# Reviewing mutations in a minibinder against a phage protein

The surface this binder covers spans several helices and a neighbouring loop of a phage protein, and mixes aromatic and aliphatic side chains with polar and charged ones. The binder is a helical miniprotein of 65 residues. Every structure and every effect on binding described here is computed, not measured.

Target sequence: MQLKLQNKDLLTIKCVLEKLHIQNMKINRGRVKFYKHILTKVEEYYQDEQEILKKVAIINDGGSFATDENGNIQLQDGESYENVNHQLNELAQEKAVFHAGEYEEQYKTFFVWLTECEEDLTMDESILVDELLEQFEKQISEEEK

Starting binder: MKENEEEIEFLIELAKDLQKQKNSPNVSPQEKLKLRVQIRELMEELKELAGGDVEIIEKISKIVR

Co-folded model of the target and the binder:
Amino acid sequence: MQLKLQNKDLLTIKCVLEKLHIQNMKINRGRVKFYKHILTKVEEYYQDEQEILKKVAIINDGGSFATDENGNIQLQDGESYENVNHQLNELAQEKAVFHAGEYEEQYKTFFVWLTECEEDLTMDESILVDELLEQFEKQISEEEK
Amino acid sequence: MKENEEEIEFLIELAKDLQKQKNSPNVSPQEKLKLRVQIRELMEELKELAGGDVEIIEKISKIVR
Repeated sequence: MQLKLQNKDLLTIKCVLEKLHIQNMKINRGRVKFYKHILTKVEEYYQDEQEILKKVAIINDGGSFATDENGNIQLQDGESYENVNHQLNELAQEKAVFHAGEYEEQYKTFFVWLTECEEDLTMDESILVDELLEQFEKQISEEEK
Repeated sequence: MKENEEEIEFLIELAKDLQKQKNSPNVSPQEKLKLRVQIRELMEELKELAGGDVEIIEKISKIVR
């Protein structure tokens, strides 16, 4: 089973997973395994952002980004704020890919539970959860063939 | 740790406010980048304060909403 999320949506799904009320240990194992994958992808996303910024920003001797008197990040000669923000936006839209691997049954158990979940979600959270459930349901339908 | 919990809650609310400002239609590209960096620094500080502590992570989740 493989699931995909844009990097910009990782924190929203992290928050959804954190607020779920799950008493069943088998279901909660799937939630925990997916949550750990989310944390790994969040860290990778932040490291990739840092790598972009280090290439374009002026770096102080201590490793921090140089700023002007208004706190604006100072860029190296030839760099533009519009281009840097474009690169960061493209990274934010890149898909983080989640492979269940040896945890396939835990993922299935959790996502089945999630289809019936009555947790109070915001609209933004509901949209993302629905996108994940569509991916899950499509793959389960393919396996039943 | 009451003091740590209050600091975490404050930093989360600040990050939310900065995210809202960053997504505002009136923000310049220069200020947008400033806000991106500030939010990232807050998220790194939150990560350090949580320290992998499941109890602290759960408290963060109640506020990120």

Initially, the binder's second helix runs from the target's Asn70–Ile73 loop and Tyr81–Asn89 helix across to Tyr46 and Glu49, while its third helix meets target Glu18. Each mutant is built from and compared with the current lead, at first the starting binder.

## Lys47→Arg

Binder Lys47, in the second helix, has no steady target contact. Upon mutation to arginine, the complex is predicted to form about as readily. Arg47 only grazes target Tyr46, and a salt bridge appearing between binder Arg65 and target Asp124 brings no evident benefit. The lead is unchanged.

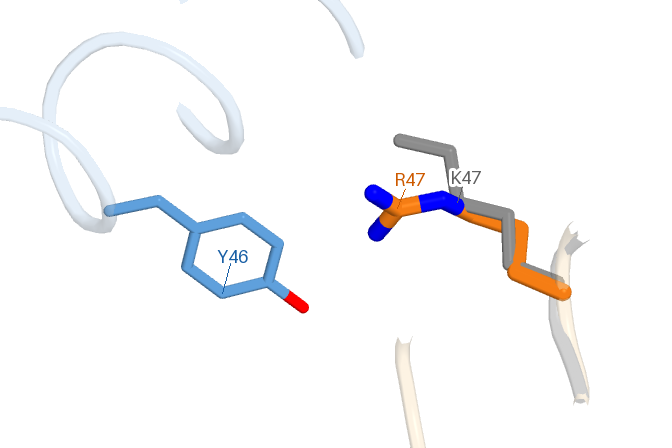
Lys47→Arg near target Tyr46, with the old binder laid onto the new pose, the old side chain gray, the new one orange and target residues blue. Throughout, dashed lines are the polar contacts of just the one model drawn; only those that persist from model to model count as bonds in the text.

## Gln30→Tyr

Binder Gln30, early in the second helix, rests against target Asn72 and Tyr81. As a result of this mutation, predicted affinity decreases. No reliable pose emerges; the ring may be too bulky beside the target loop. Gln30 stays.

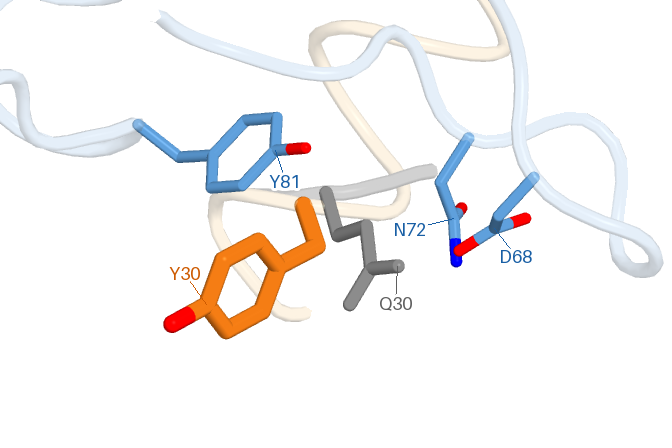
Gln30→Tyr with target Asp68, Asn72 and Tyr81.

## Gln30→Thr, Ile57→Arg and Ser61→Arg

Alongside Gln30, two third-helix residues change: Ile57, which lies against target Glu18, and Ser61, which grazes target Cys15. This mutant is predicted to bind less tightly than the current lead and is set aside. Its placement is uncertain. Two long arginines could crowd the target helix, but no single mutation can be blamed.

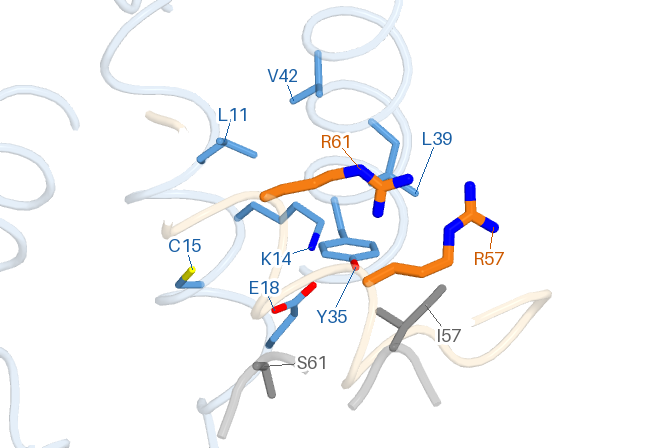
Ser61→Arg and Ile57→Arg laid onto the earlier pose, near target Leu11, Lys14, Cys15 and Glu18.

## Gln30→His, Arg36→Leu and Val37→Leu

Besides Gln30, this alters binder Arg36, which hydrogen-bonds to target Asn85 and Asn89 and leans on Leu88, and binder Val37, which contacts target Phe65 and Ile73. With these mutations introduced, predicted affinity falls. The model finds no dependable arrangement. Leucine cannot make the arginine's hydrogen bonds, one possible cause among several. None is kept.

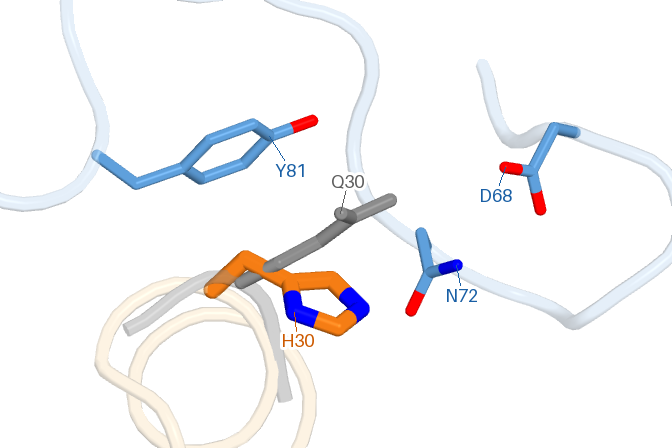
Gln30→His laid onto the earlier pose, with target Asp68, Asn72 and Tyr81.

## Gln30→Glu and Ile57→Thr

These mutations alter the binder's contacts with target Asn72 and Tyr81 at one end and Glu18 at the other. If both are made, the binder is expected to bind better, and this mutant becomes the current lead. Glu30 retains Tyr81, while Thr57 lightly touches Lys14 and Glu18. A small polar residue may suit those charged neighbours better than isoleucine, though the contacts do not show which mutation helps.

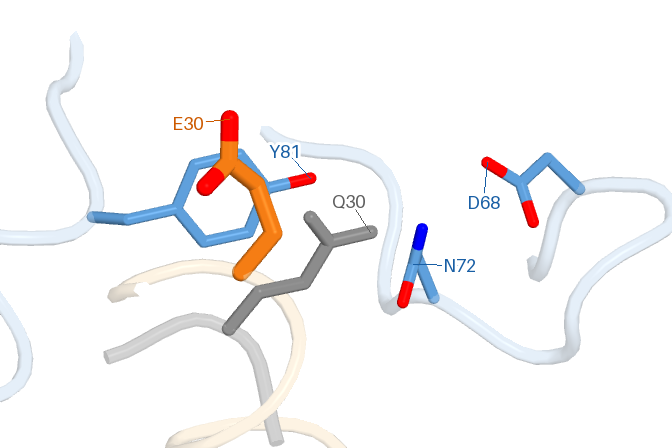
Gln30→Glu with target Asp68, Asn72 and Tyr81.

## Glu30→Pro

Binder Glu30 sits against target Tyr81. Should proline be adopted, the target is predicted to be held more weakly. Pro30 touches both Asn72 and Tyr81, so lost contacts do not explain the decline; consecutive prolines at 29 and 30 may constrain the start of the helix. Glu30 stays.

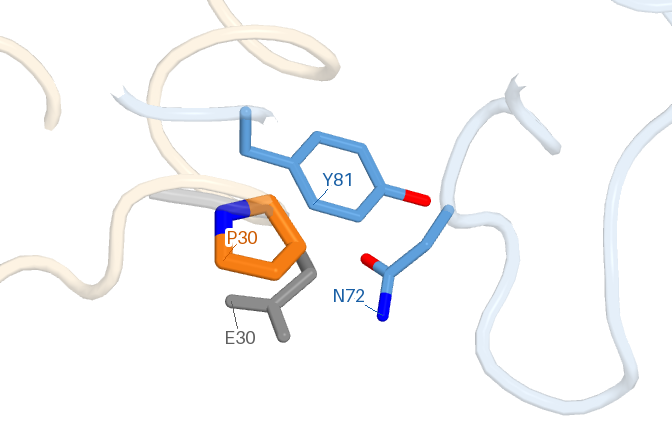
Glu30→Pro with target Asn72 and Tyr81.

## Lys47→Leu, Val54→Ala and Glu58→Arg

In the current lead, Lys47 grazes target Tyr46 and Val54 grazes target Glu18. Binder Glu58 contacts target Cys15 and pairs with Lys19, but lies near the like-charged Glu125. Upon these mutations, the complex is predicted to form far more readily, and all are carried forward.

Leu47 now meets target Leu11, Ala54 settles against Glu18 and Lys19, and Arg58 keeps Cys15 while shedding both the salt bridge and the repulsion. Binder Glu44 gains target Tyr46, and binder Thr57 hydrogen-bonds to target Lys14. Together these suggest closer seating on the target's first helix.

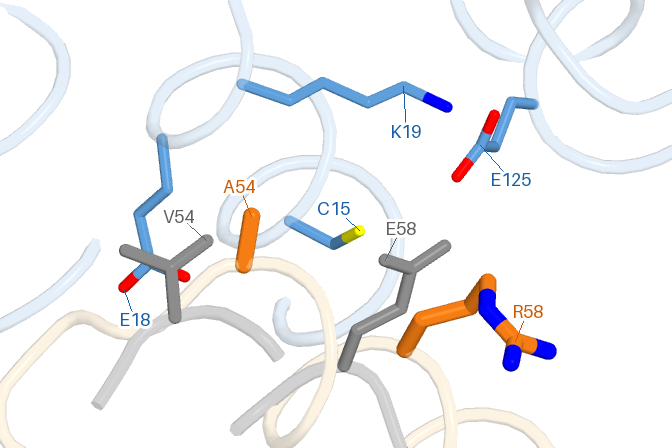
Glu58→Arg and Val54→Ala with target Cys15, Glu18, Lys19 and Glu125.

## Ala54→Val

Binder Ala54 lies against target Glu18 and Lys19. As a result of restoring valine, predicted affinity decreases sharply. Val54 touches the same residues, but binder Thr57 loses its hydrogen bond and packing with target Lys14. The branched side chain probably props the helices apart, which suggests alanine contributes to the preceding gain. Ala54 stays.

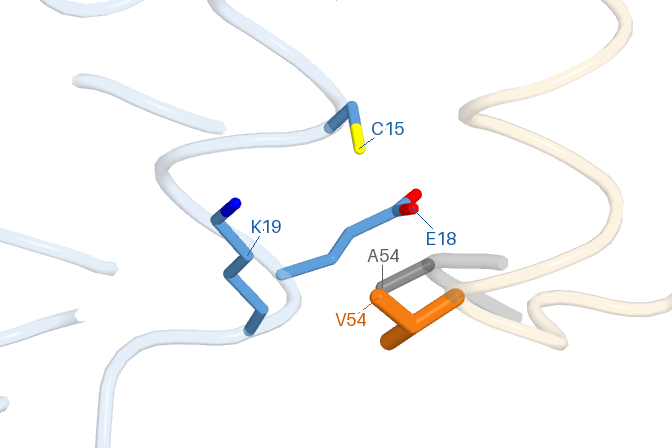
Ala54→Val with target Cys15, Glu18 and Lys19.

## Thr57→Ser

Binder Thr57 hydrogen-bonds to target Lys14 and Glu18 and nestles against Lys14 and Cys15. Taken alone, the serine mutant is expected to bind far less tightly than the current lead. Ser57 merely brushes Lys14 and Glu18. Threonine's methyl group likely supplies packing and orients the hydroxyl, so Thr57 is retained.

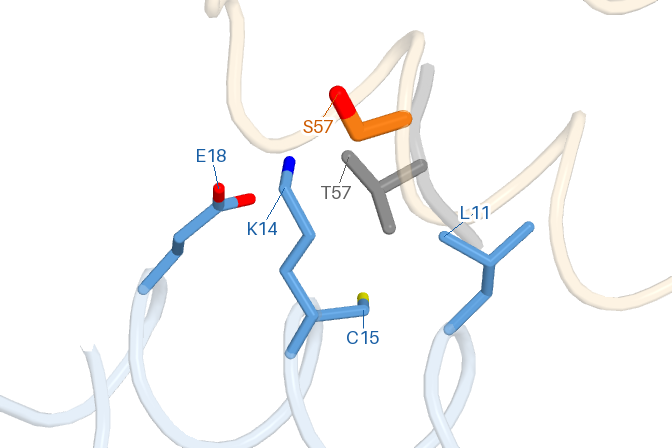
Thr57→Ser with target Leu11, Lys14, Cys15 and Glu18.

## Glu30→Met, Leu33→Ser and Arg40→Met

Binder Glu30 touches target Tyr81, and Leu33 sits among target Ile73, Tyr81 and Val84. Binder Arg40 lies on target Tyr46 and forms a salt bridge with Glu49. With these mutations introduced, predicted affinity falls steeply. No convincing pose remains, plausibly because a hydrophobic anchor and a charge pair go together. The lead stands.

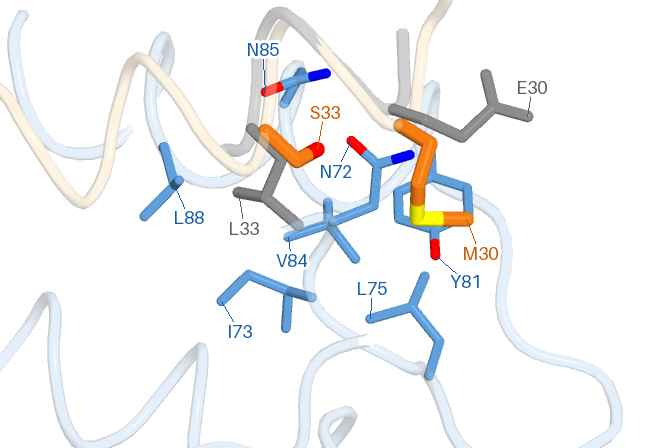
Leu33→Ser and Glu30→Met laid onto the earlier pose, near target Ile73, Tyr81 and Val84.

## Leu33→Arg and Asp53→Glu

Binder Leu33 occupies that hydrophobic patch, while Asp53, in a binder loop, just reaches target Glu18. If both are mutated, the binder is expected to bind much worse. The complex cannot be placed with confidence. Burying a charge at 33 is the likelier cause, though it is not tested separately. Neither is kept.

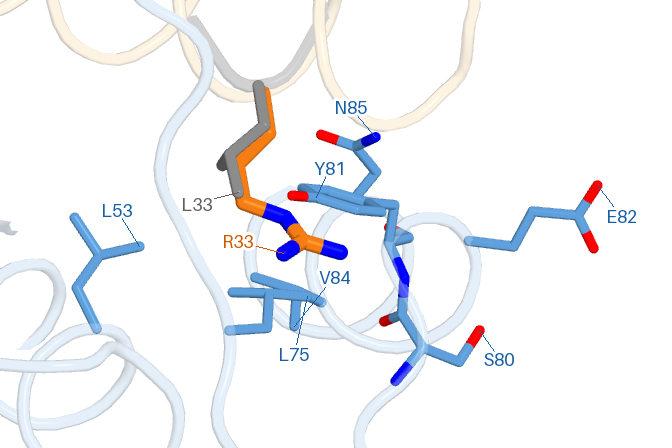
Leu33→Arg laid onto the earlier pose, near target Leu53, Tyr81 and Val84.

## Glu30→Leu and Leu33→Phe

Both binder residues touch target Tyr81, and Leu33 also meets Ile73 and Val84. Should this pair be adopted, the target is predicted to be held far more weakly. The pose shifts: Phe33 contacts target Leu53, Phe65 and Ile73, while Leu30 moves onto Tyr81, Val84, Asn85 and Leu88. Added hydrophobic bulk seems to displace the helix. The lead is unchanged.

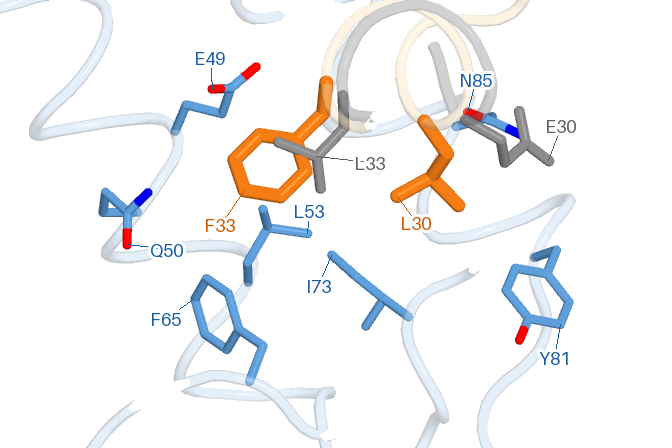
Leu33→Phe and Glu30→Leu near target Leu53, Phe65, Ile73 and Tyr81, with the old binder laid onto the new pose.

## Pro29→Leu, Glu30→Phe and Arg36→Ile

Binder Pro29 rests on target Tyr81 and Glu82, with a backbone hydrogen bond to Asn85. Glu30 also touches Tyr81, and Arg36 bonds to target Asn85 and Asn89. Upon these mutations, the complex is predicted to form far less readily, with no trustworthy pose. Bulk at 30 and lost hydrogen bonds at 36 could both contribute. All are dropped.

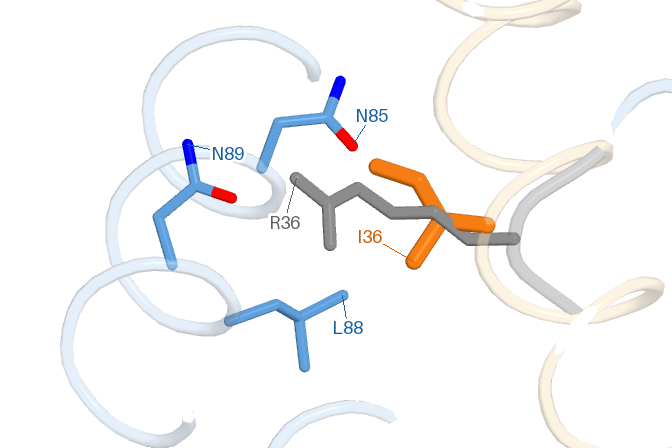
Arg36→Ile laid onto the earlier pose, with target Asn85, Leu88 and Asn89.

## Leu35→Tyr

Binder Leu35, in the second helix, makes no lasting target contact. As a result of this mutation, predicted affinity increases, and the mutant becomes the current lead. Tyr35 makes none either, although binder Arg40 gains a hydrogen bond to target Tyr45. The effect is presumably indirect, and the contacts do not establish its cause.

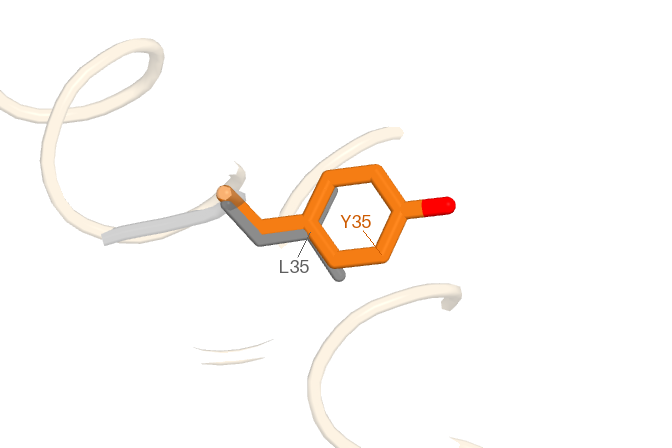
Leu35→Tyr, with no target residue close enough to be drawn.

## Lys34→Glu

Binder Lys34 hydrogen-bonds to the backbone of target Asn70 and lies along Gly71 and Asn72. Taken alone, the glutamate mutant is predicted to bind far less tightly than the current lead. No reliable pose is found. Glutamate cannot donate a hydrogen bond to a backbone carbonyl and may be repelled by nearby target Asp68. Lys34 stays.

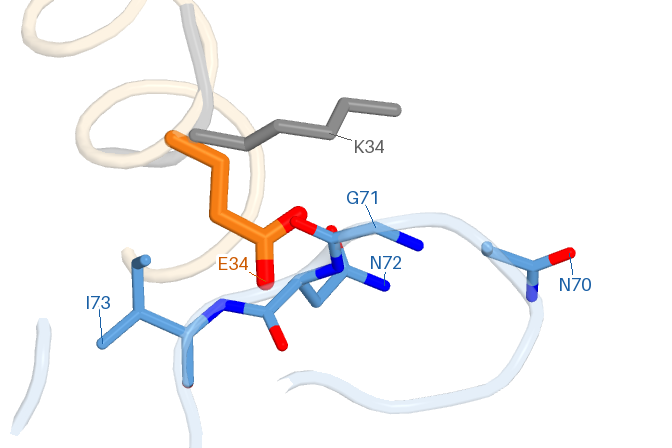
Lys34→Glu laid onto the earlier pose, with target Asn70, Gly71, Asn72 and Ile73.

## Val37→Ala

Binder Val37 sits against target Ile73. With alanine introduced, predicted affinity falls sharply. Ala37 has no steady contact and the pose changes, suggesting that valine's reach to Ile73 helps position the helix. Val37 is retained.

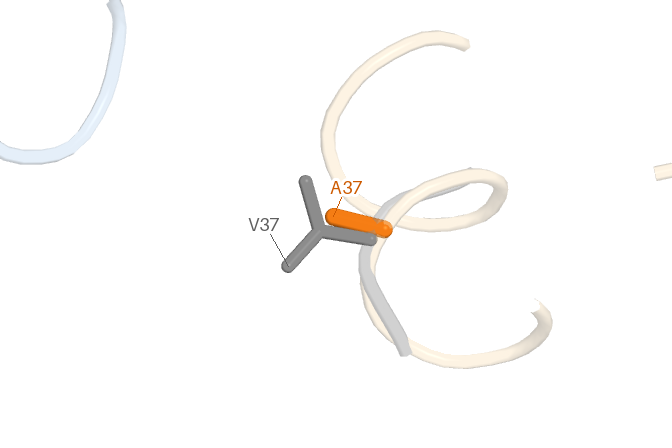
Val37→Ala, with the old binder laid onto the new pose and no target residue close enough to be drawn.

## Lys32→Val, Glu44→Arg and Ser61→Val

Binder Lys32 grazes target Asn85, Glu44 rests on target Tyr46, and Ser61 on target Leu11. If these mutations are made, the binder is expected to bind about equally well. Each new residue touches the same partner, and Arg44 adds a salt bridge to target Glu43. Hydrogen bonds from binder Arg36 to Asn85 and from Arg40 to Tyr45 and Tyr46 disappear, so gains and losses may cancel. The lead stands.

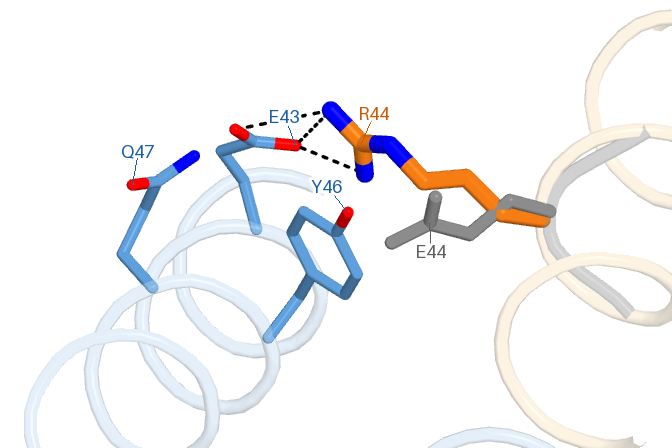
Glu44→Arg with target Glu43, Tyr46 and Gln47.

## Glu44→Gln

Binder Glu44 lies on target Tyr46. Should glutamine be adopted, the target is predicted to be held about as tightly. Gln44 keeps that contact, so the charge appears dispensable. Binder Arg40 trades its tyrosine hydrogen bonds for packing on target Glu49, and binder Leu47 leaves Tyr46, at no evident net cost. Glu44 stays.

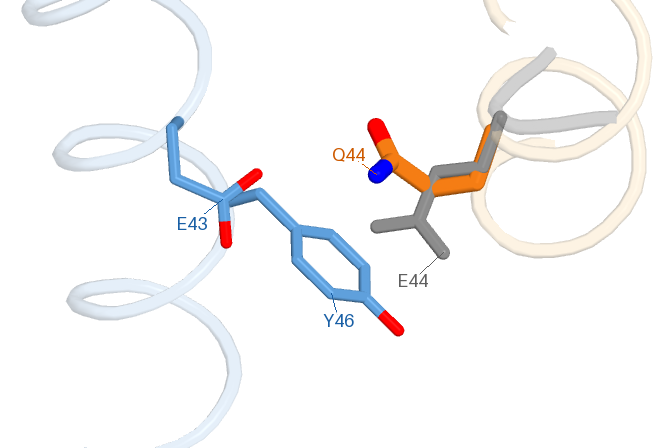
Glu44→Gln with target Glu43 and Tyr46.

## Pro29→Gly

Binder Pro29 contacts target Tyr81 and Glu82 and bonds through its backbone to Asn85. Upon mutation to glycine, the complex is predicted to form about as readily. Only the backbone bond survives, suggesting that the ring's packing adds little. The lead keeps Pro29.

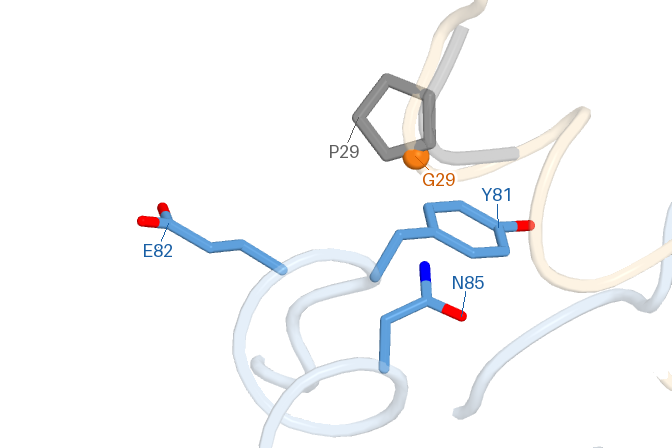
Pro29→Gly with target Tyr81, Glu82 and Asn85.

## What this target asks of a binder

The best design carries Gln30→Glu, Leu35→Tyr, Lys47→Leu, Val54→Ala, Ile57→Thr and Glu58→Arg. It has a confidently modelled interface and is predicted to bind far better than the starting binder.

Final binder: MKENEEEIEFLIELAKDLQKQKNSPNVSPEEKLKYRVQIRELMEELLELAGGDAEITRKISKIVR

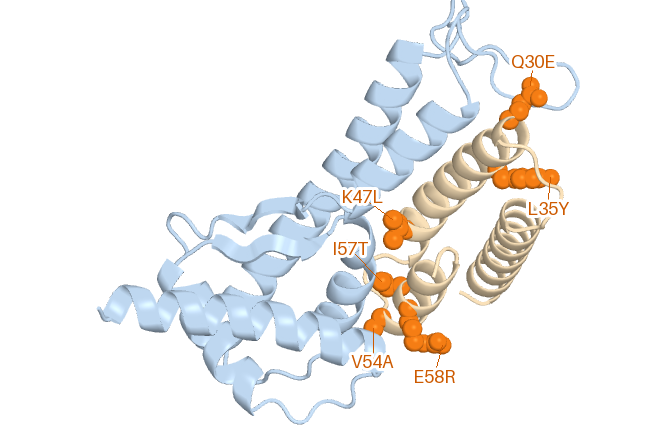
The whole final complex, with the target pale blue, the binder pale orange and side chains that differ from the start as orange spheres.

On the binder's second helix, the predictions favor Lys34 as a hydrogen-bond donor to the target's Asn70 backbone, and medium-sized aliphatic residues at 33 and 37 against the patch around target Ile73. They also support keeping Arg36 by target Asn85 and Asn89 and Arg40 by Tyr46 and Glu49, although Leu33 and these arginines are only ever changed in combination. Position 30 fares best with glutamate or glutamine, and Tyr35 helps without touching the target.

On the third helix, the predictions favor a close fit: tiny Ala54 against target Glu18 and Lys19, and Thr57, with both hydroxyl and methyl, against Lys14, Cys15 and Glu18. Arg58 and the second helix's Leu47 belong to the best combination, but their separate contributions are unknown. Binder positions 29 and 44 tolerate some change.

The predictions argue against tyrosine or proline at 30, a negative charge at 34, smaller side chains at 37 or 57, valine at 54 and, more tentatively, polar or aromatic replacements at 33.